User: What chemical problem does this site on an Fe-S protein from Gammaproteobacteria pose for a 63-residue minibinder?

Target: MSLFKPVKTPCVGICSTGIGDSVCRGCKRFAHEVIDWNAYTHEQRLIIAQRLETFLAQIVQNRVKVVDEKLLLAQIKHQQIQFKPEQNPYCWVFDLLRAGASQIDDLGDYGLALQPGWTQVPLSTIRDAIDKDFYALSCAYYERYISPVFVTPDMLDTKD

Starting binder: QKSFSEKLKERAISLIKRYKKEFGSDSEEFEELLKEVEKSEDPVAIIQIFTSLDMLIAKAESQ

Folding the sequences together gives this model.
């Protein structure tokens, strides 16, 4: 039984797969994953969540370095930011930026530093760039590995 | 007609075999991915195998 504490649905806002996108702009799940989500097992949901975590952590790390993980964790808890403690700390960074990028005066207070090339960029711009790159990476992955197997819309219906 | 899962499986097998041949030398890790794909009927699990394949390709290209 895995009914208490299920994997949290990744999409926290508008799911764009309903308007024809192959990847949701919000949660970055693939369209078929959104459609099938409620039918997935706990293990299937964890697998999808891990892909999203892996992609996001890589994207964040390109722009932000975690210098002091203990300070980051302490500050995220102090600010009562919603996050998943079991995830890669670079995922916590994105949670922090989504919660209040415009209200952070000094990333150093959070144990963070900007990577070279980003030091003069506002944090809200960095947050938006991370989201854009996460979407772009997810789309590229979909196009490379998944899109070629879809030749007709009825492939989504073969799982009855 | 082949299901989504069957099409994904065929693509995964084809890609893993192609990259194993292309890199030629470190076949044990690619063989383990092939075994995982061949055992699976779950499209979620097969899609995750592409993530593992990406990591193997990156490792092989950096050598």
């Amino acid at each position: 039984m895995s009914l208490f504490k299920p994997v949290k649905t990744p999409c926290v806002g508008i799911c764009s797969t309903g308007i024809g996108d192959s990847v949701c702009r919000g949660c970055k799940r693939f369209a078929h994953e959104v459609i099938d989500w409620n039918a997935y097992t706990h293990e299937q949901r964890l697998i999808i969540a891990q892909r999203l975590e892996t992609f996001l952590a890589q994207i964040v790390q390109n722009r932000v370095k975690v210098v002091d993980e203990k300070l980051l964790l302490a500050q995220i808890k102090h600010q009562q930011i919603q996050f998943k403690p079991e995830q890669n700390p670079y995922c916590w960074v994105f949670d922090l930026l989504r919660a209040g990028a415009s209200q952070i005066d000094d990333l150093g207070d959070y144990g963070l530093a900007l990577q070279p090339g980003w030091t003069q960029v506002p944090l809200s711009t960095i947050r938006d760039a991370i989201d854009k790159d996460f979407y772009a990476l997810s789309c590229a992955y979909y196009e490379r590995y998944i899109s070629p197997v879809f030749v007709t819309p009825d492939m989504l219906d073969t799982k009855d | 007609q082949k299901s989504f899962s069957e099409k994904l499986k065929e693509r995964a097998i084809s890609l893993i075999k192609r990259y194993k041949k292309e890199f030629g030398s470190d076949s044990e890790e690619f063989e383990e991915l092939l075994k995982e794909v061949e055992k699976s009927e779950d499209p979620v699990a097969i899609i995750q195998i592409f993530t593992s394949l990406d990591m193997l390709i990156a490792k092989a290209e950096s050598q």

Expert: The site mixes greasy side chains with charged and polar ones, so a binder has to cover the former without stranding the latter away from water. One helical stretch of the target presents Gln44, Ile47, Ile48, Arg51 and Phe55, and another presents Tyr141, Arg144, Tyr145, Ile146, Val149 and Phe150. The binder meets them with its first and third helices. All structures and effects here come from a model's assessment of the interface, not from measurement.

User: Binder Gln48 rests on target Ile47, Thr51 hydrogen-bonds to target Tyr141, and Glu22 and Glu36 make no lasting contact. Do Glu22Lys, Glu36Ile, Gln48Tyr and Thr51Val improve predicted affinity?

Expert: Yes, predicted affinity improves, and all four replacements carry forward. On the third helix, Tyr48 reaches target Gln50 and Arg51 as well as Ile47. Val51 gives up the side-chain hydrogen bond, keeps a backbone one, and nestles against target Arg51, Phe55 and Tyr141. Broader packing probably helps, though no single replacement can take the credit.

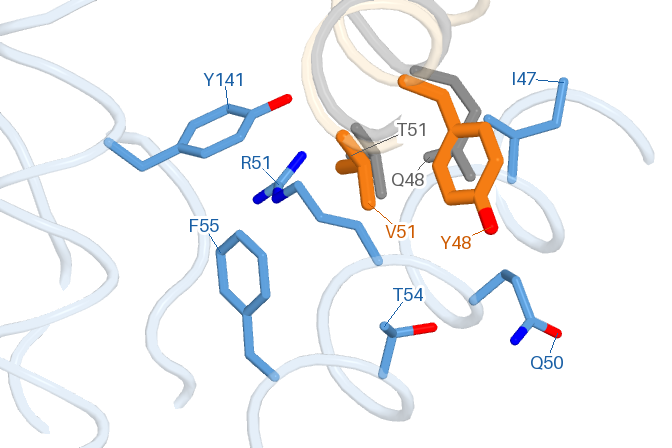
Thr51Val and Gln48Tyr, old side chains gray and new ones orange, with target Ile47, Arg51, Phe55 and Tyr141 in blue. The close-ups each come from a single predicted structure, whose polar contacts are dashed; only those that persist from model to model count as bonds in the text.

User: Is a variant with Tyr48Gln, Phe50Leu, Val51Ile and Ser52Glu predicted to bind better or worse than the best design so far? Besides those two packing residues, it alters Phe50, which lies against target Tyr141 and Tyr145, and Ser52, which has no partner.

Expert: Neither; the prediction is about the same, so the replacements are not kept. Gln48 touches only target Ile47 and Leu50 only target Tyr145, while Ile51 packs much as valine does. Neither binder ring seems indispensable in this combination.

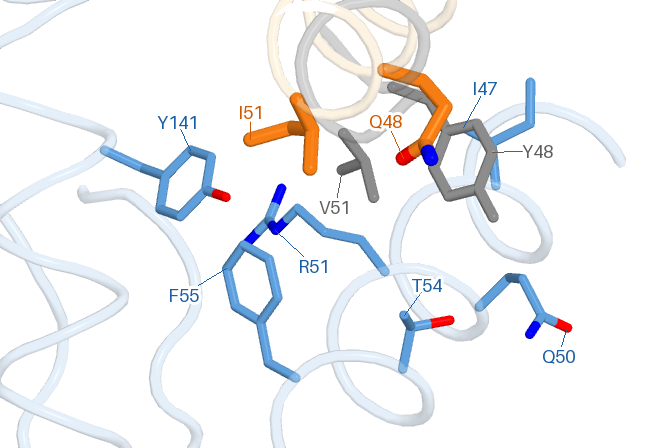
Val51Ile and Tyr48Gln beside target Ile47, Arg51, Phe55 and Tyr141.

User: Binder Leu15 touches target Tyr145, and Val44 sits among target Tyr40, Gln44, Ile47 and Ile48. What follows from Leu15Phe and Val44Glu, with Phe50Leu and Val51Met beside target Tyr141?

Expert: Predicted binding becomes much weaker. Glu44 hydrogen-bonds to target His32 and Tyr40 but lies near target Glu33, and binder Arg11 loses its bonds to the target backbone. Putting a carboxylate in a greasy spot beside another negative charge is a plausible cause.

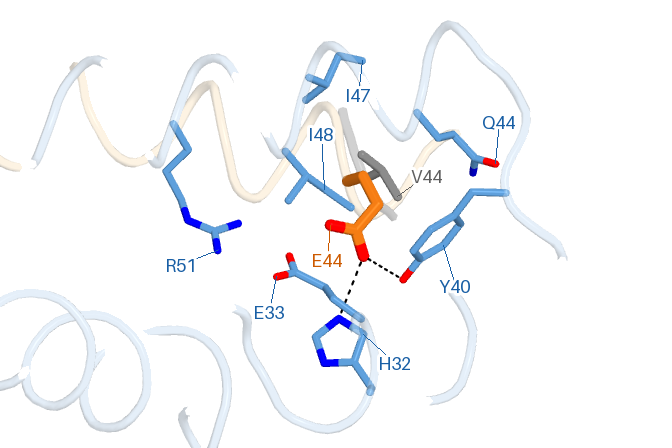
Val44Glu among target His32, Glu33, Tyr40 and Ile48.

User: Can I order Arg11Lys, Asp42Phe, Phe50Ala and Ile57Val without an expected loss of binding? Arg11 bonds to the backbone of target Arg144 and Tyr145, both of which Ile57 grazes. Loop residue Asp42 bonds to target Gln44, and Phe50 meets the two target tyrosines.

Expert: No, binding is expected to drop sharply. The binder cannot be placed reliably, so its new contacts are unknown. Losing hydrogen-bonding groups and a large ring together may be too much.

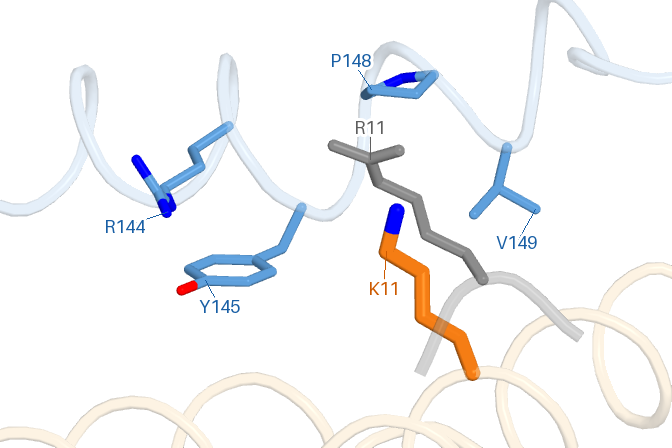
Arg11Lys with target Arg144, Tyr145, Pro148 and Val149.

User: Do Gln1Phe, Leu8Met, Ile47Leu and Phe50Trp strengthen predicted binding? Binder Gln1 is free, Leu8 covers target Ile146 and Val149, binder Ile47 meets target Ile146 and Tyr141, and Phe50 adjoins target Tyr141 and Tyr145.

Expert: No, modelled binding gets far weaker, and no dependable arrangement emerges. The interface replacements all stay hydrophobic, which suggests that shape matters as well as greasiness.

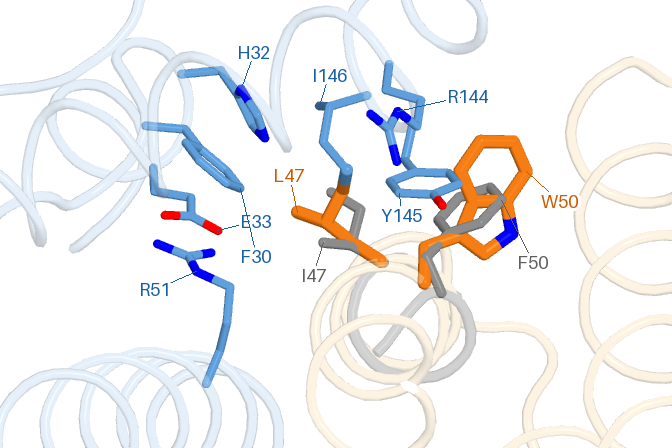
Ile47Leu and Phe50Trp near target Phe30, Tyr145 and Ile146.

User: Binder Lys7 leans on target Val149, Tyr19 hydrogen-bonds to target Arg144, and Gln1 and Ser27 are off the interface. Is modelled binding enhanced by Gln1Asn, Lys7Leu, Tyr19Glu and Ser27Ala?

Expert: No, it is essentially unaltered in the prediction, and the step is set aside. Leu7 still covers target Val149, Asn1 brushes target Asp154, and Glu19 loses contact. The Tyr19 hydrogen bond therefore looks dispensable here.

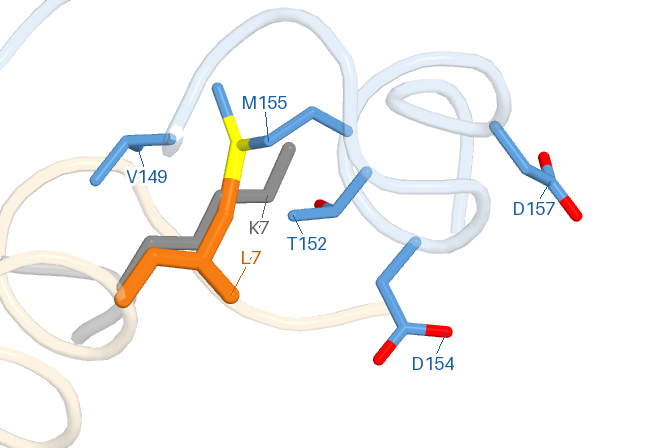
Lys7Leu near target Val149, Thr152 and Asp154.

User: Tell me whether Leu15Ala, Tyr48Glu, Asp54His and Ile57Val improve computed affinity. Asp54 forms a salt bridge with target Arg144 and a hydrogen bond with target Tyr145, which Leu15 touches and Ile57 skims. Tyr48 spans target Ile47, Gln50 and Arg51.

Expert: No, predicted affinity drops steeply. There is no trustworthy complex to inspect, but removing a charge pair while shrinking several packing side chains could explain it.

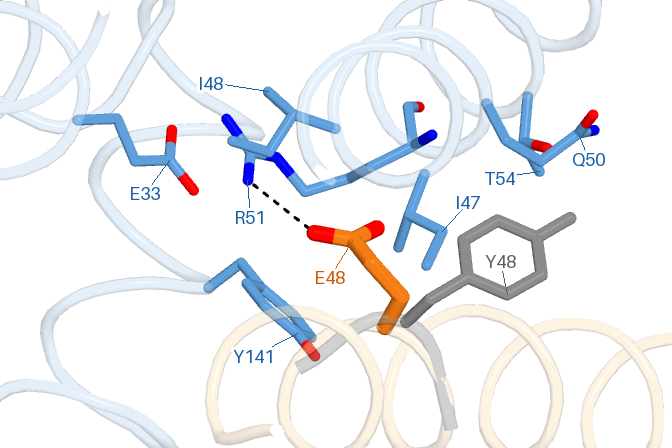
Tyr48Glu with target Ile47, Gln50 and Arg51.

User: Binder Asp26, Pro43 and Ser52 have no regular target partner, and Leu53 only grazes target Tyr145. Would a variant with Asp26Phe, Pro43Ser, Ser52Leu and Leu53Phe be expected to bind better or worse?

Expert: Better, by prediction, and this becomes the best design so far, with all four retained. Phe53 now lies against target Tyr145, although binder Arg11 loses its bond to that residue's backbone. The other three remain out of contact. Ring-against-ring packing is a reasonable explanation, but effects on the binder's own fold could also contribute.

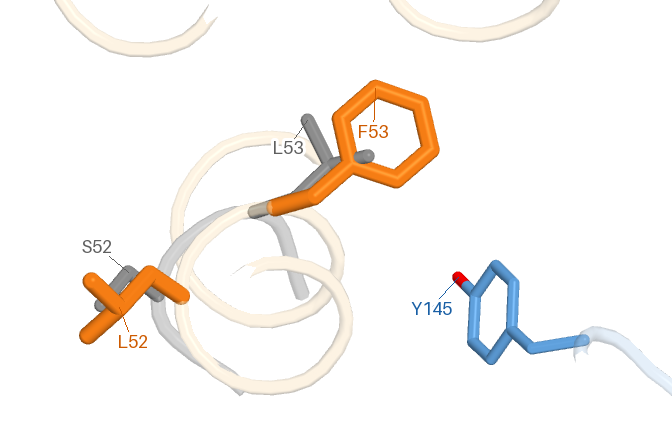
Leu53Phe and Ser52Leu with target Tyr145.

User: On that design, what do Leu8Trp, Tyr48Phe, Phe50Asn and Ile57Val do? Leu8 now touches target Ile146 and Phe50 target Tyr145. Tyr48 still spans target Ile47, Gln50 and Arg51, and Ile57 remains marginal.

Expert: Computed binding becomes much weaker, with no clear placement. A bulky tryptophan may crowd the first helix's contact, while asparagine puts a polar group where a ring packed.

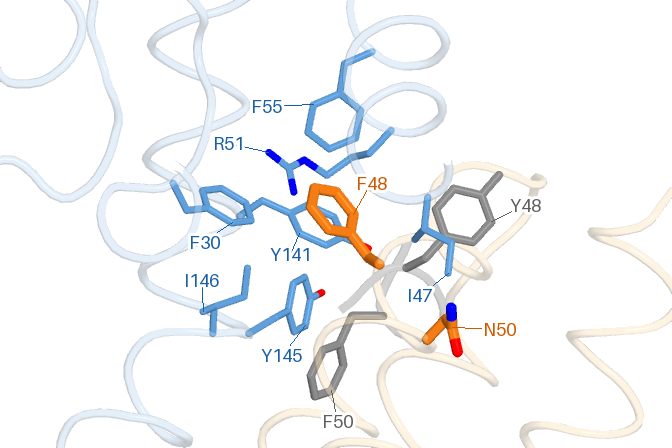
Tyr48Phe and Phe50Asn with target Ile47, Arg51, Tyr141 and Tyr145.

User: Binder Gln1, Arg18, Phe23 and Met55 make no persistent contact. Can I safely order Gln1Asn, Arg18Glu, Phe23Tyr and Met55Lys?

Expert: Yes, binding is predicted to hold steady, though the step is not adopted. Only Lys55 reaches the target, just brushing Thr54. These positions probably tolerate new charges and polar groups because they lie outside the main interface.

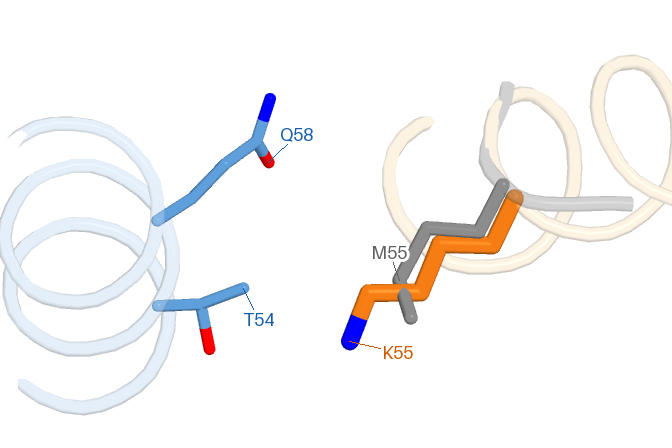
Met55Lys near target Thr54 and Gln58.

User: Do Leu8Ile, Arg11His, Tyr48Glu and Phe50Ile strengthen modelled binding? Arg11 bonds to the target's Arg144 backbone and lies over its Pro148 and Val149. Leu8, Tyr48 and Phe50 pack at target Ile146, Arg51 and Tyr145, respectively.

Expert: No, predicted binding gets far weaker. His11 keeps the packing but lacks the hydrogen bond, and Glu48 retains only target Ile47. Ile8 touches target Ile146 and Val149, and Ile50 still meets target Tyr145. Reduced reach at binder position 48 is unlikely to be the whole story, since the step with glutamine there tolerates the same loss.

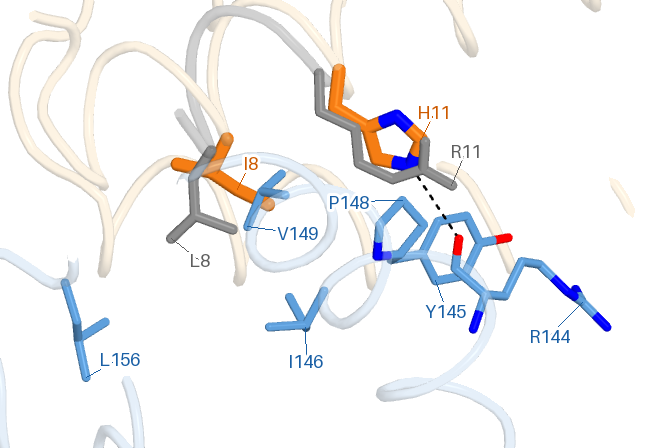
Arg11His and Leu8Ile beside target Arg144, Ile146, Pro148 and Val149.

User: Is predicted binding enhanced by Asp42Thr, Tyr48Phe, Asp54Phe and Ile57Thr? The two aspartates pair with target Gln44 and Arg144, Tyr48 lies along target Arg51, and Ile57 skims target Arg144 and Tyr145.

Expert: No, it is greatly diminished in the model, which finds no convincing fit. Phenylalanine cannot replace the Asp54 salt bridge, making that loss one suspect among several.

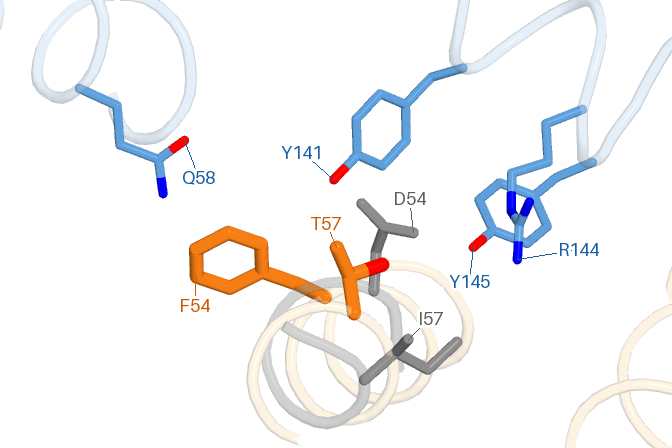
Asp54Phe and Ile57Thr, overlaid on the earlier design's pose, with target Tyr141, Arg144 and Tyr145.

User: Binder Phe4 sits among target His32, Ile146, Val149 and Phe150. Arg11 holds the target backbone, Leu15 touches target Tyr145, and Met55 is free. Do Phe4Tyr, Arg11Leu, Leu15Met and Met55Gln improve computed affinity?

Expert: No, predicted affinity is steady, so nothing carries forward. Tyr4 adds a hydrogen bond to target His32 but, like binder Leu8, loses target Ile146. Leu11 rests on target Tyr145 and Pro148, Met15 keeps the leucine's contact, and Gln55 grazes target Thr54 and Gln58. Arginine thus seems replaceable at binder position 11, perhaps because the new contacts compensate.

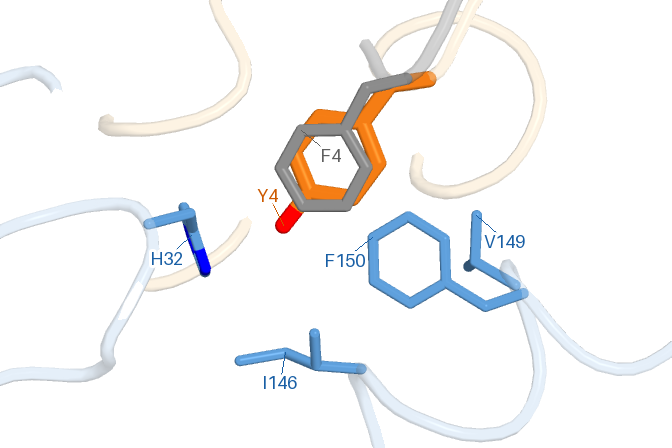
Phe4Tyr among target His32, Ile146, Val149 and Phe150.

User: Is a variant with Gln1Asn, Arg18Glu, Glu41Asp and Met55Lys predicted to bind better or worse? None of the old residues consistently touches the target.

Expert: Neither; predicted binding is about the same, and the best design so far stands. Lys55 again brushes target Thr54, and binder Arg11 regains its bond to the target's Tyr145 backbone, which apparently counts for little.

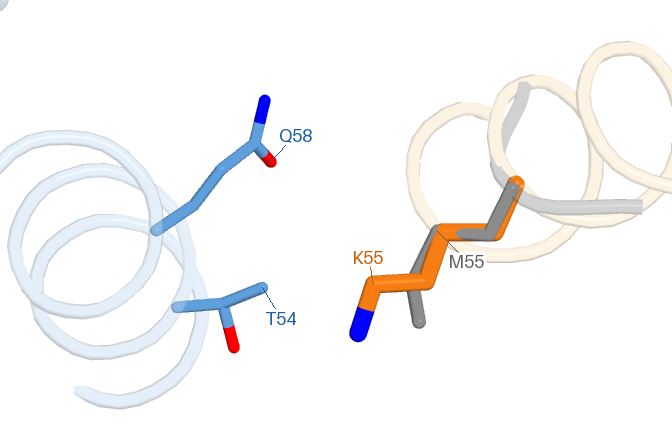
Met55Lys alongside target Thr54 and Gln58.

User: What happens with Phe4Leu, Asp42Val, Val51Gly and Phe53Met? Phe4 fills the patch around target Phe150, Asp42 bonds to target Gln44, Val51 meets target Arg51, Phe55 and Tyr141, and Phe53 covers target Tyr145.

Expert: Modelled binding becomes much weaker. Leu4 reaches only target Phe150, Val42 touches target Gln44 without a hydrogen bond, and Gly51 offers just a backbone bond to target Tyr141. Met53 stays on target Tyr145. Thinner contact in several places probably adds up.

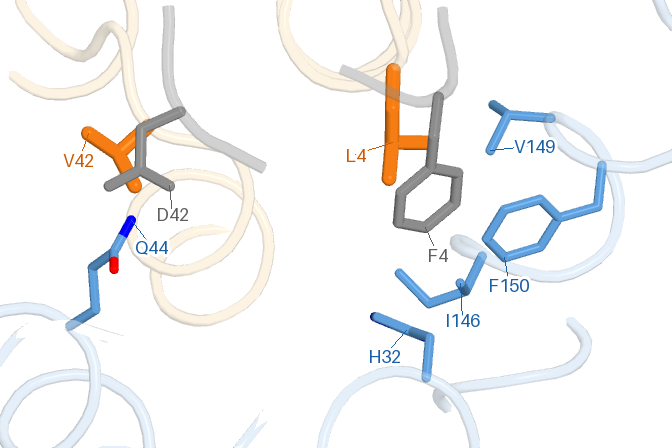
Phe4Leu and Asp42Val with target His32, Gln44 and Phe150.

User: Can I order Phe4Ala, Arg11Ser, Arg18Leu and Phe53Arg without an expected cost to binding? Arg18 has no partner, while the other three line the target stretch from Arg144 to Phe150.

Expert: No, a large drop is predicted, and the binder's position becomes uncertain. Alanine and serine are probably too short to cover that surface, and Arg53 would bring a positive charge toward the neighbourhood of target Arg144.

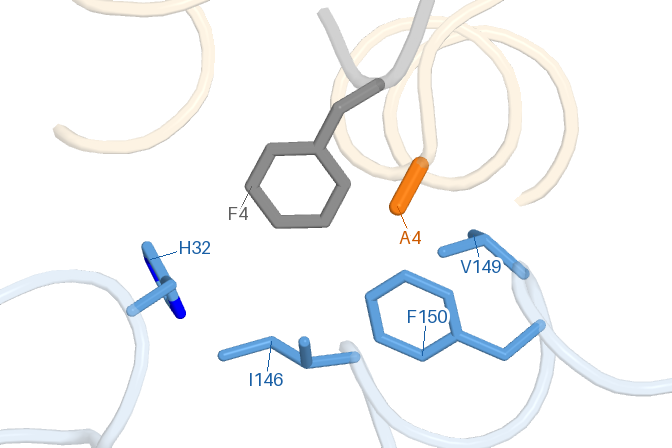
Phe4Ala, overlaid on the earlier design's pose, with target His32, Ile146, Val149 and Phe150.

User: Binder Leu8 and Ile47 both touch target Ile146, Lys7 touches target Val149, and Leu15 touches target Tyr145. Do Lys7Glu, Leu8Gln, Leu15Met and Ile47Asn strengthen predicted binding?

Expert: No, computed binding gets far weaker. Gln8 bonds to the target's Tyr145 backbone, Asn47 makes a backbone bond to target Tyr141, and Met15 holds its contact. However, Glu7 scarcely reaches target Val149 and binder Phe4 loses target His32. Burying amides around target Ile146 likely costs more than those bonds repay.

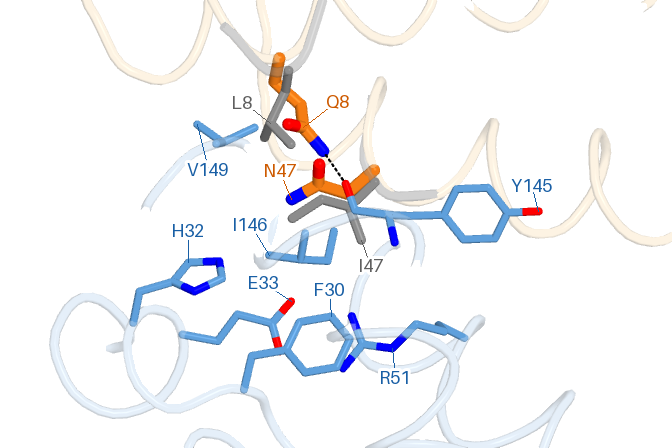
Ile47Asn and Leu8Gln near target His32, Tyr145, Ile146 and Val149.

User: Is modelled binding enhanced by Leu15Pro, Arg18Leu, Val44Leu and Phe50Tyr? Leu15 and Phe50 rest on target Tyr145, Val44 tucks against target Tyr40 and Ile48, and Arg18 is free.

Expert: No, predicted binding is strongly diminished, leaving no reliable contacts to read. Proline may disrupt the first helix, and the larger leucine and tyrosine may fit poorly.

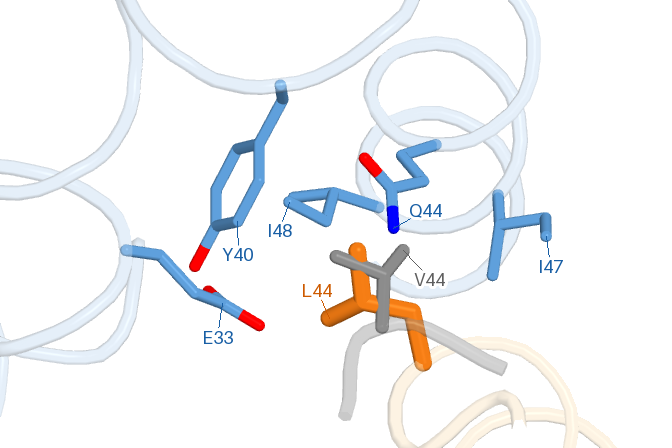
Val44Leu among target Tyr40, Gln44, Ile47 and Ile48.

User: Do Arg11Asp, Phe50Ile, Val51Trp and Asp54Arg improve computed affinity? Arg11 and Asp54 both engage target Arg144, Phe50 touches target Tyr145, and Val51 sits against target Arg51, Phe55 and Tyr141.

Expert: No, predicted affinity falls sharply, without a credible bound structure. Arg54 would replace a salt bridge with likely repulsion, and tryptophan may overfill the valine's space.

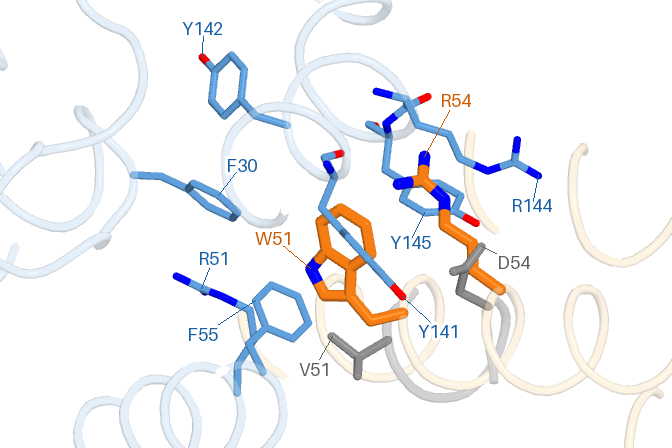
Val51Trp and Asp54Arg, overlaid on the earlier design's pose, with target Arg51, Phe55, Tyr141 and Arg144.

User: Which design is best overall?

Expert: The predictions favor the one combining Glu22Lys, Glu36Ile, Gln48Tyr and Thr51Val with Asp26Phe, Pro43Ser, Ser52Leu and Leu53Phe. It ranks above the start and its interface is confidently modelled, though real binding is unknown.

Final binder: QKSFSEKLKERAISLIKRYKKKFGSFSEEFEELLKIVEKSEDSVAIIYIFVLFDMLIAKAESQ

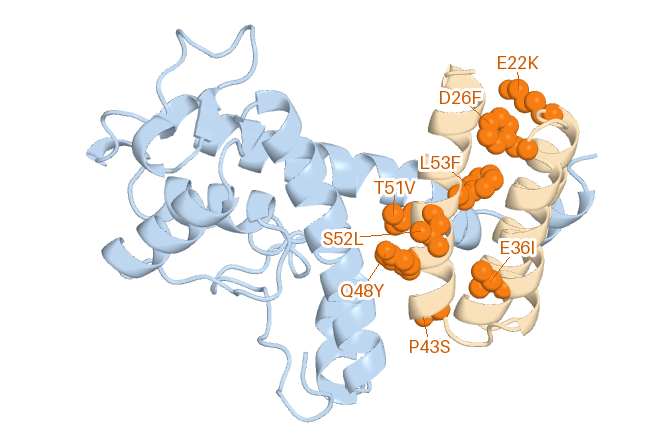
The final complex, with the target pale blue, the binder pale orange and side chains that differ from the start as orange spheres.

User: What does this target want from a binder?

Expert: The predictions favor well-fitted hydrophobic packing with a few polar anchors, although grouped replacements leave individual roles inferred. On the binder's first helix, that means an aromatic ring at position 4 for the patch around target Phe150, leucine at 8, and arginine or leucine at 11. On the third, it means valine at 44, isoleucine at 47, and valine or isoleucine at 51 against target Phe55 and Tyr141. Binder Tyr48 extends the packing but is not essential, while Leu15, Phe50 and Phe53 surround target Tyr145. Binder Asp42 and Asp54 supply the anchors to target Gln44 and Arg144.

The predictions disfavor negative charge at binder position 44, polar residues against target Ile146, loss of either anchoring aspartate, proline within the first helix, and large size changes at binder positions 4, 50 and 51. Extra hydrogen bonds appear to be a poor trade for a close nonpolar fit.